Student: The target is a growth inhibitor from Alicyclobacillaceae.

Target sequence: MTYKAGEIVLTVFPFADLTSRKKRPVLIVSSEPLHRDRGEYIGLMITSHEVRDSWDIEVNDWRQASLLFPSVVRVSKVFGLEDANITRKLGRMTERDLVGVLECFRKALY

Starting binder: QDVVRQMTPRERRYLVDGAEVALRALRAGDADELEKIIEQIGYQMESDPLERVAFVFLEAFDDKDDARLERRLREYIAAARQ

Co-folded model of the target and the binder:
């Protein structure tokens, strides 16, 4: 199974601390070929903390994305992930929110 | 409980709102949705107090003890509203 760009997943990070239940919601932004070829994803952190500057993008349609609270994508919090890091799918970002996030992420890269 | 006293007003509001959504899912018998809600209470805000409370809910959920889960949800809602 391959998660697509725009899907929101709950992930386990191996670095956070020693608790086995520490998880975070992450927006998948990588393409299917990356996963097909390397078994990897690229994701951006989602949190319910407030927007701080233009590198944090509000998830305007957070209910439609199946998030429980008003949410932000922290564009600079980038993670490489494998299938083993993903515990479940939470939802899918709407196209209008995803376009805004991907535009911001592209700018953070160049 | 002491963990609720450690919460900010924003954390308490999210606990109340999330736990009320969890209660509705529990009463509707929607176990998959219930688990997703409890996980989001604990993990969406990067909040140690919320994570600890969600752990209490997850333990009752994992035990399939709906009565205890409902009781815990109500107790924490009441505590957070004080």
């Amino acid at each position: 199974m391959t998660y697509k760009a725009g899907e929101i997943v709950l992930t386990v990070f191996p670095f956070a601390d020693l608790t086995s239940r520490k998880k975070r919601p992450v927006l998948i932004v990588s393409s299917e070929p990356l996963h097909r070829d390397r078994g990897e994803y690229i994701g951006l952190m989602i949190t319910s903390h407030e927007v701080r500057d233009s590198w944090d993008i509000e998830v305007n349609d957070w209910r439609q994305a199946s998030l429980l609270f008003p949410s932000v994508v922290r564009v600079s919090k980038v993670f490489g992930l494998e299938d083993a890091n993903i515990t479940r799918k939470l939802g899918r970002m709407t196209e209008r929110d995803l376009v805004g996030v991907l535009e911001c992420f592209r700018k953070a890269l160049y | 409980q002491d963990v609720v006293r450690q919460m900010t007003p924003r954390e308490r509001r999210y606990l109340v709102d999330g736990a009320e959504v969890a209660l509705r899912a529990l009463r509707a018998g929607d176990a998959d949705e219930l688990e997703k809600i409890i996980e989001q209470i604990g993990y969406q805000m990067e909040s140690d107090p919320l994570e600890r409370v969600a752990f209490v809910f997850l333990e009752a959920f994992d035990d399939k003890d709906d009565a205890r889960l409902e009781r815990r949800l109500r107790e924490y809602i009441a505590a957070a509203r004080q």

All structures and changes in binding here are computed, and none has been confirmed by measurement.

Does arginine in place of the binder's Asp48 enhance predicted affinity over the starting design?

Tutor: No, it is comparable, so the start remains the running best. Asp48, in helix 4, forms a salt bridge with the target's Lys22, while arginine finds no steady partner. Contacts shift elsewhere too, but that bridge appears dispensable.

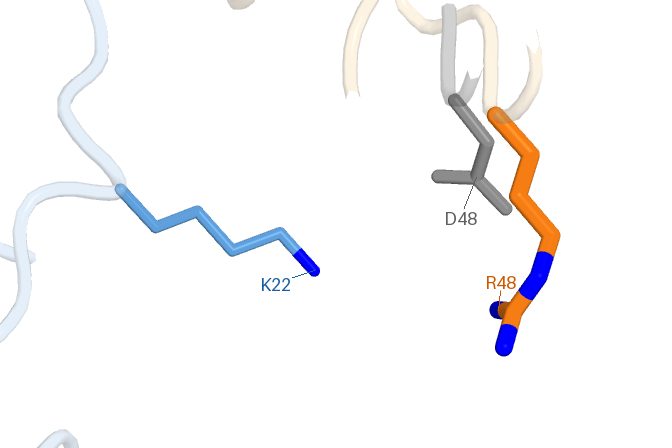
Arginine (orange) in place of Asp48 (gray), with the target's Lys22 (blue). Here and below, any dashes link polar atoms that lie close in one sampled model; the description keeps to bonds found in a majority of the models.

Student: Is proline in place of Val56 an improvement or a regression?

Tutor: A predicted regression. Val56 has no steady target contact, and the mutant cannot be placed confidently on the target. Proline lacks the backbone NH a helix needs, so it may disrupt helix 4.

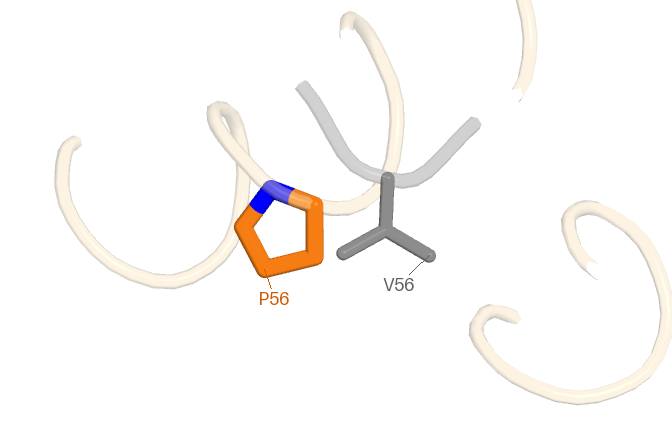
Proline in place of Val56, with no target residue close enough to show.

Student: Is binding lost with glutamate in place of Val21 and glutamine in place of Phe55?

Tutor: No, a gain is predicted, and this becomes the running best. Glu21, in helix 2, rests against the target's Leu68 as valine does, and neither residue at 55 makes steady contact. The contacts don't explain the gain, and neither edit can be credited alone.

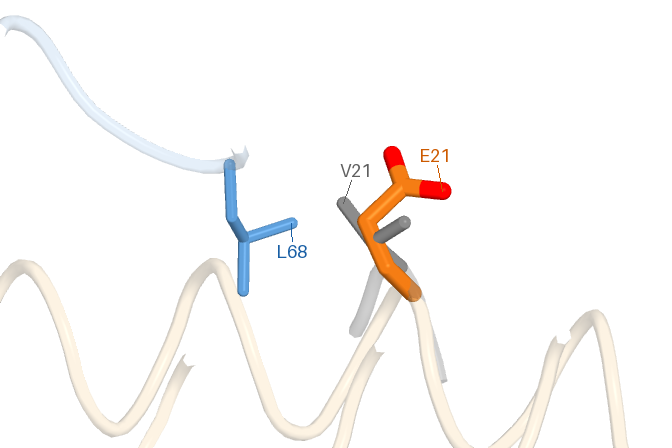
Glutamate in place of Val21, with the target's Leu68.

Student: Is it correct that leucine in place of Gln44 outperforms the running best?

Tutor: Correct, in the predictions, and it is carried forward. In the binder's loop, Gln44 hydrogen-bonds to the target's Ser48, Ser71 and the backbone of Leu68 and Phe69. Leucine gives up the side-chain bonds, keeps the backbone pairing with Ser48, and packs against Pro25, Leu68 and Phe69. Burying a nonpolar group in this hydrophobic patch probably costs less than stripping water from an amide.

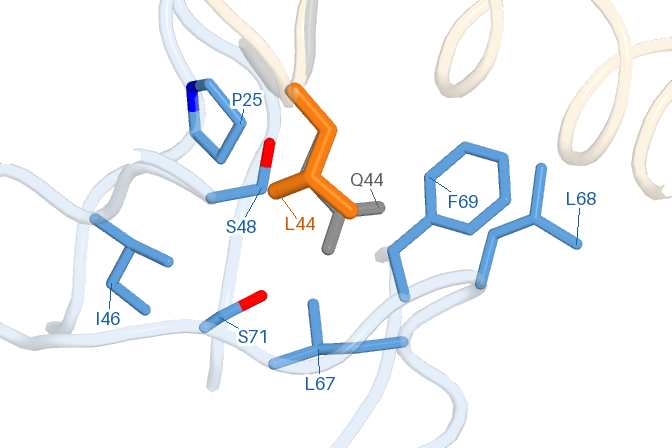
Leucine in place of Gln44, with the target's Pro25, Ser48, Leu68, Phe69 and Ser71.

Student: My colleague thinks the mutant with lysine in place of Glu39 binds more poorly. Is that true?

Tutor: Yes, it is predicted to bind far more poorly. Glu39, in helix 3, lies against the target's Leu10 and pairs with its Arg88. Lysine still touches Leu10 but loses the bridge, and its positive charge is probably unwelcome near Arg88 and Lys23.

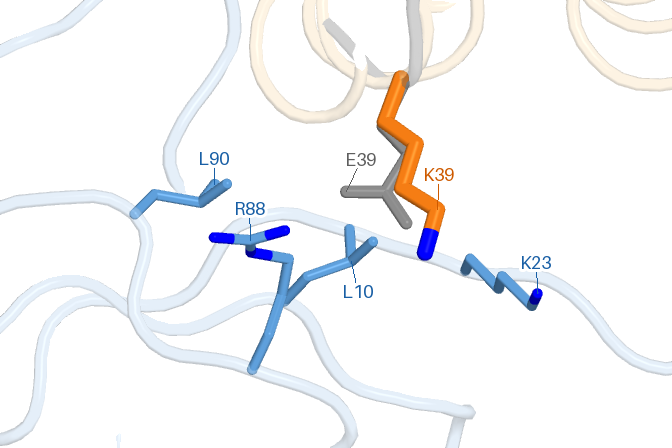
Lysine in place of Glu39, with the target's Leu10, Lys23, Arg88 and Leu90.

Student: Do phenylalanine in place of Arg10 and serine in place of Glu39 enhance affinity?

Tutor: No, predicted affinity is greatly diminished. Arg10, in helix 2, bonds to the backbone of the target's Ser48 and forms a salt bridge with its Glu50; phenylalanine does neither. Serine is short and only grazes the target's Leu10 and Arg88. Either loss could contribute.

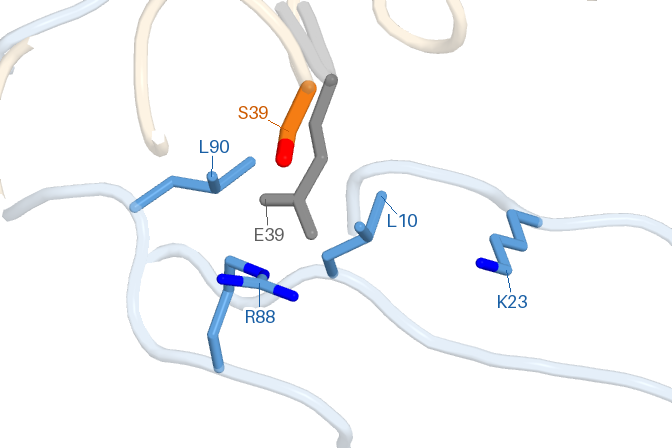
Serine in place of Glu39, with the target's Leu10, Lys23 and Arg88.

Student: Are valine in place of Ile41 and phenylalanine in place of Tyr43 an improvement or a regression?

Tutor: A large predicted regression, with no reliable bound arrangement. In helix 3, Ile41 only brushes the target's Leu68, while Tyr43 lies against its Leu10 and Lys23. The edits remove just a methylene and a hydroxyl, and the contacts don't reveal which matters.

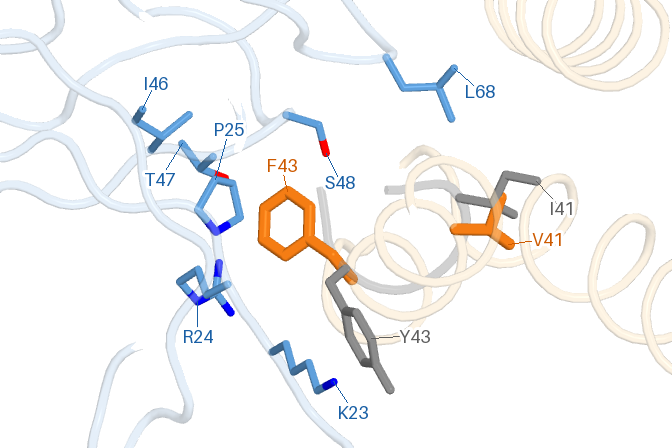
Phenylalanine in place of Tyr43 and valine in place of Ile41, with target residues including Lys23, Pro25 and Leu68.

Student: Is binding lost with histidine in place of Leu44?

Tutor: Yes, predicted binding declines. Histidine keeps the contact with the target's Pro25 and the backbone pairing with Ser48, but no longer packs against Leu68 or Phe69. A flat, polar ring seems to fit this patch less well than leucine.

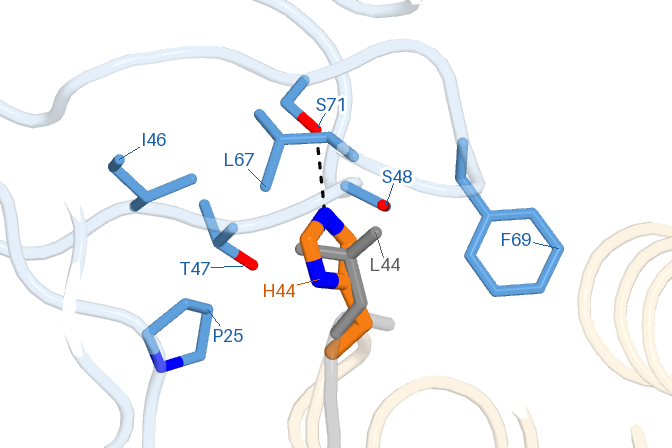
Histidine in place of Leu44, with the target's Pro25, Ser48, Leu67 and Phe69.

Student: Is it correct that asparagine in place of Arg10, with isoleucine in place of Leu44, outperforms the running best?

Tutor: Incorrect; it is predicted to underperform. Asparagine loses arginine's links to the target's Ser48 and Glu50. Isoleucine still sits against Pro25 and Phe69, trading Leu68 for Leu67. That makes the missing arginine a plausible cause, though the edits are not separated.

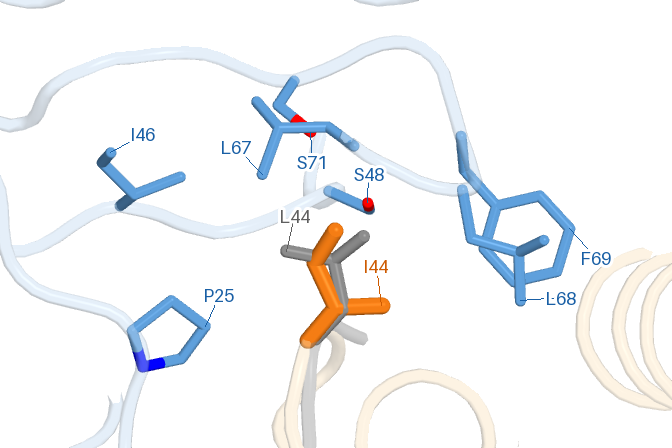
Isoleucine in place of Leu44, with the target's Pro25, Ser48, Leu67, Leu68 and Phe69.

Student: Does histidine in place of Gln40 weaken binding, as my colleague suspects?

Tutor: Yes, greatly, according to the prediction, which finds no dependable way to dock it. From helix 3, Gln40 hydrogen-bonds to the backbone of the target's Ser66 and Leu68 and nestles against Leu67 and Leu68. A rigid ring probably cannot reproduce the flexible amide's geometry.

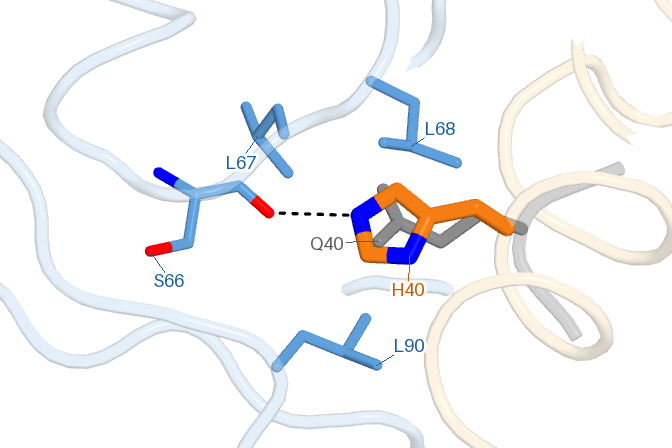
Histidine in place of Gln40, with the target's Ser66, Leu67, Leu68 and Leu90.

Student: Is affinity enhanced by arginine in place of Glu35 and lysine in place of Leu44?

Tutor: No, it is predicted to fall sharply, and the mutant's placement is uncertain. Glu35, in helix 3, pairs with the target's Arg88, which arginine would likely repel. Lysine would bring a charge into the hydrophobic patch that Leu44 occupies. Either could be responsible.

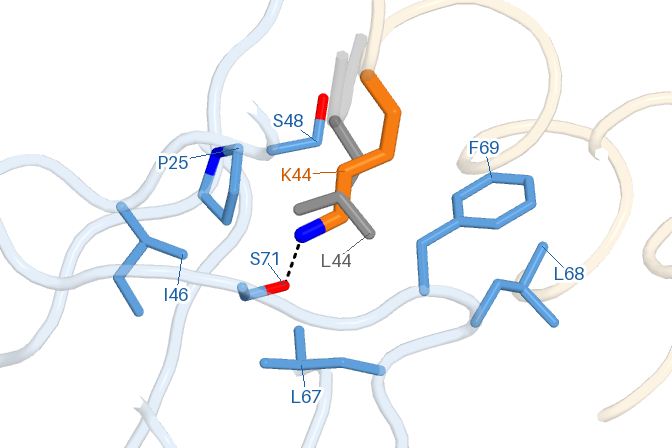
Lysine in place of Leu44, with the target's Pro25, Leu67, Leu68 and Phe69.

Student: Improvement or regression: aspartate in place of Lys36 and tryptophan in place of Tyr43?

Tutor: A large regression is predicted. Aspartate, in helix 3, turns a like-charge encounter with the target's Arg88 into a salt bridge, but the binder's Asp32 loses its own bridge there, and Arg10 loses the target's Glu50. Tryptophan keeps the target's Lys23 but leaves Leu10. Its bulk may shift the interface, though neither edit is isolated.

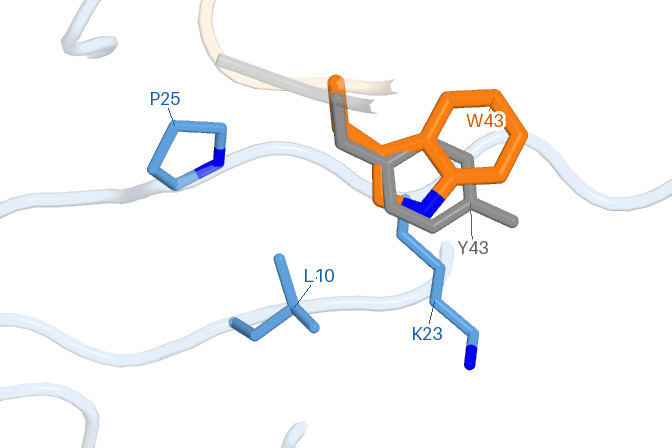
Tryptophan in place of Tyr43, with the target's Leu10, Lys23 and Pro25.

Student: Is binding lost with histidine in place of Tyr14?

Tutor: No, predicted binding is preserved, and the running best keeps tyrosine. Both rings reach from helix 2 to the target's Phe69, which suggests either can serve.

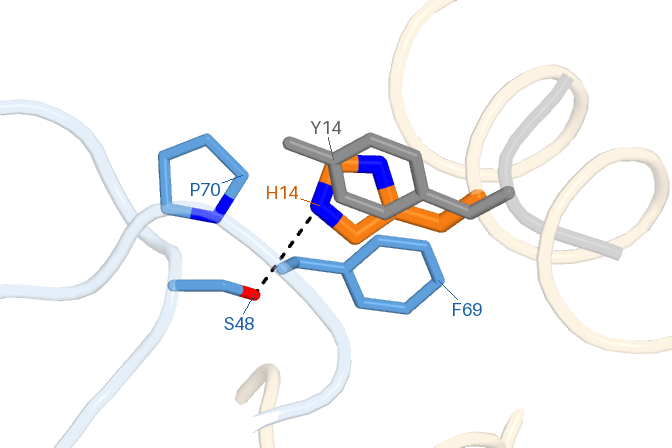
Histidine in place of Tyr14, with the target's Ser48, Phe69 and Pro70.

Student: Is it correct that proline in place of the binder's Met45 outperforms the running best?

Tutor: Correct; it is predicted to bind better and becomes the running best. Methionine's backbone bond to the target's Ser48 gives way to proline packing against Phe69. Leu44 leaves the target's Leu68 but gains its Ile46 and Thr47, and Tyr14 now bonds to the Ser48 backbone. Proline may hold this loop in a shape that suits the target.

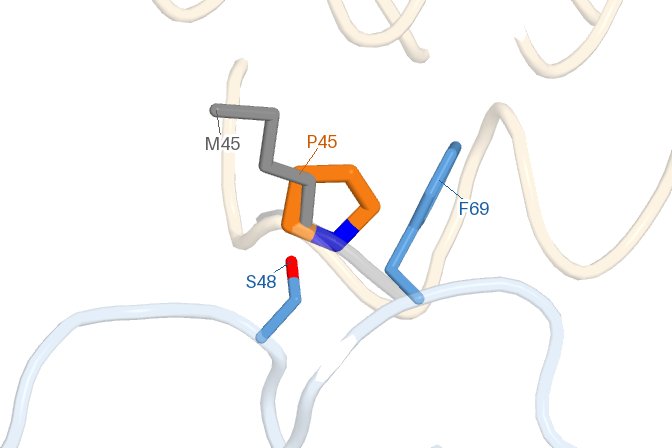
Proline in place of the binder's Met45, with the target's Ser48 and Phe69.

Student: My colleague expects poorer binding with leucine in place of Glu21 and isoleucine in place of Pro45. Do you agree?

Tutor: Yes, the prediction agrees. Leu21 has less contact with the target's Leu68 than glutamate does. Ile45 rests on the target's Ser48 rather than Phe69, and Leu44 regains Leu68 but loses Ile46 and its packing on Ser48. A looser loop could explain this, though both edits may contribute.

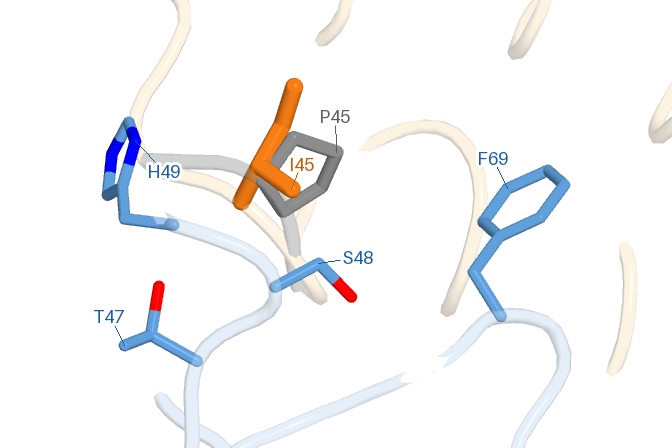
Isoleucine in place of Pro45, with the target's Thr47, Ser48, His49 and Phe69.

Student: Does leucine in place of Glu39 enhance affinity?

Tutor: Yes, predicted affinity is enhanced, and the edit is kept. Glutamate's salt bridges to the target's Lys23 and Arg88 disappear, while leucine packs against Leu10 and Arg88, whose long stem offers nonpolar surface. So a negative charge is not required. The position seems to reward packing, which serine is too short to supply and lysine offers only with an unfavorable charge.

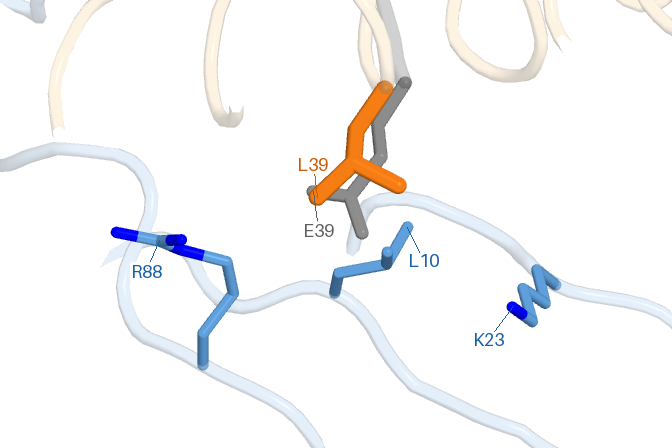
Leucine in place of Glu39, with the target's Leu10, Lys23 and Arg88.

Student: Is lysine in place of Arg12 an improvement or a regression?

Tutor: Neither; it is predicted to perform on par, so arginine stays. This helix 2 position keeps its charge and has no steady target contact either way.

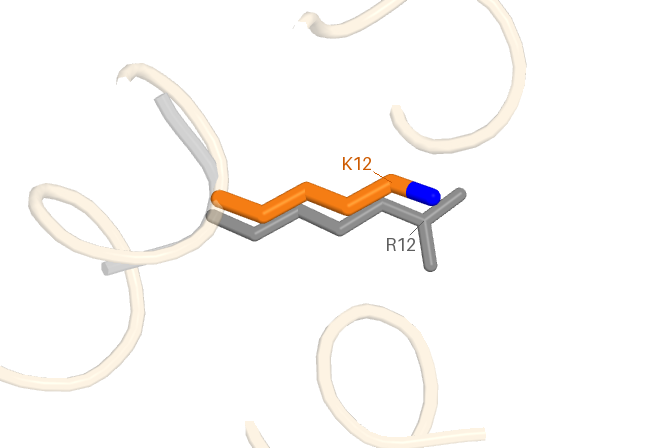
Lysine in place of Arg12, with no target residue close enough to show.

Student: Is binding lost with serine in place of Glu46?

Tutor: Yes, predicted binding declines. From the loop, Glu46 lies against the target's Met45, Thr47 and His49, hydrogen-bonds to Thr47 and forms a salt bridge with the target's Arg74. Serine scarcely reaches this pocket, and the binder's Leu44 loses some of its hold on Ser48. Length and charge probably both help.

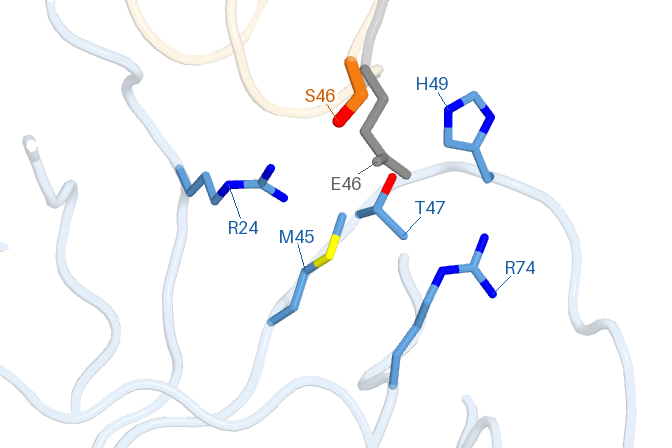
Serine in place of Glu46, with the target's Arg24, Met45, Thr47, His49 and Arg74.

Student: Is it correct that serine in place of Glu46, with glutamate in place of the binder's Arg74, outperforms the running best?

Tutor: Incorrect; it is predicted to underperform badly. Serine loses glutamate's contacts and only grazes the target's Lys22, while Tyr14 lets go of the target's Ser48. The binder's position 74, in helix 5, makes no steady target contact with either residue, so any effect it adds is presumably indirect.

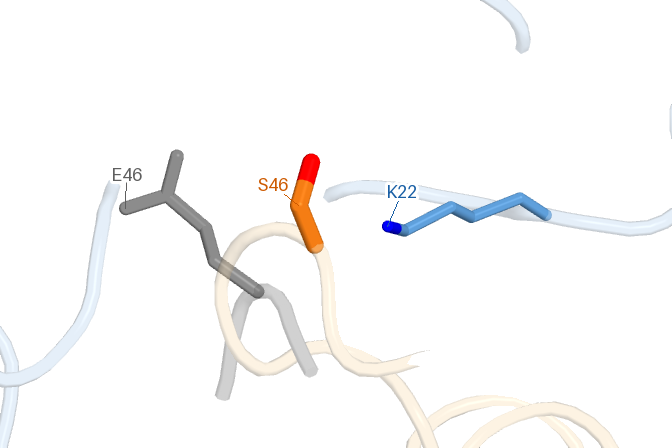
Serine in place of Glu46, with the old binder laid onto the new pose and the target's Lys22 shown.

Student: Which design is best overall?

Tutor: The one carrying Glu21, Leu39, Leu44, Pro45 and Gln55. It is predicted to bind far better than the start, with a confidently modelled interface.

Final binder: QDVVRQMTPRERRYLVDGAEEALRALRAGDADELEKIILQIGYLPESDPLERVAQVFLEAFDDKDDARLERRLREYIAAARQ

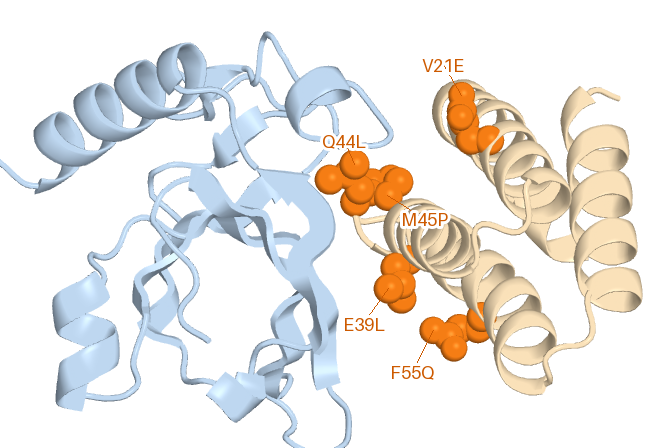
The final complex, with the target pale blue, the binder pale orange and side chains that differ from the start as orange spheres.

Student: What does this target want from a binder?

Tutor: The predictions favor a well-packed loop: leucine at 44 against the target's Pro25, Ile46, Leu67 and Phe69, with its backbone paired to Ser48; proline at 45 against Phe69; and glutamate at 46 reaching the target's Thr47 and Arg74. In helix 3, they favor leucine at 39 against the target's Leu10 and Arg88, and glutamine at 40 bonding to the Ser66 and Leu68 backbone. Position 14 accepts tyrosine or histidine beside Phe69.

Arg10, Glu35 and Tyr43 also look worth keeping, facing the target's Glu50, Arg88 and Lys23 respectively, although they are only ever changed alongside other edits.

The predictions disfavor lysine at 39, histidine at 40 or 44, serine at 46 and proline within helix 4. Charge pairing matters in some places, but beside the target's Arg88, close nonpolar packing can be worth more than a salt bridge.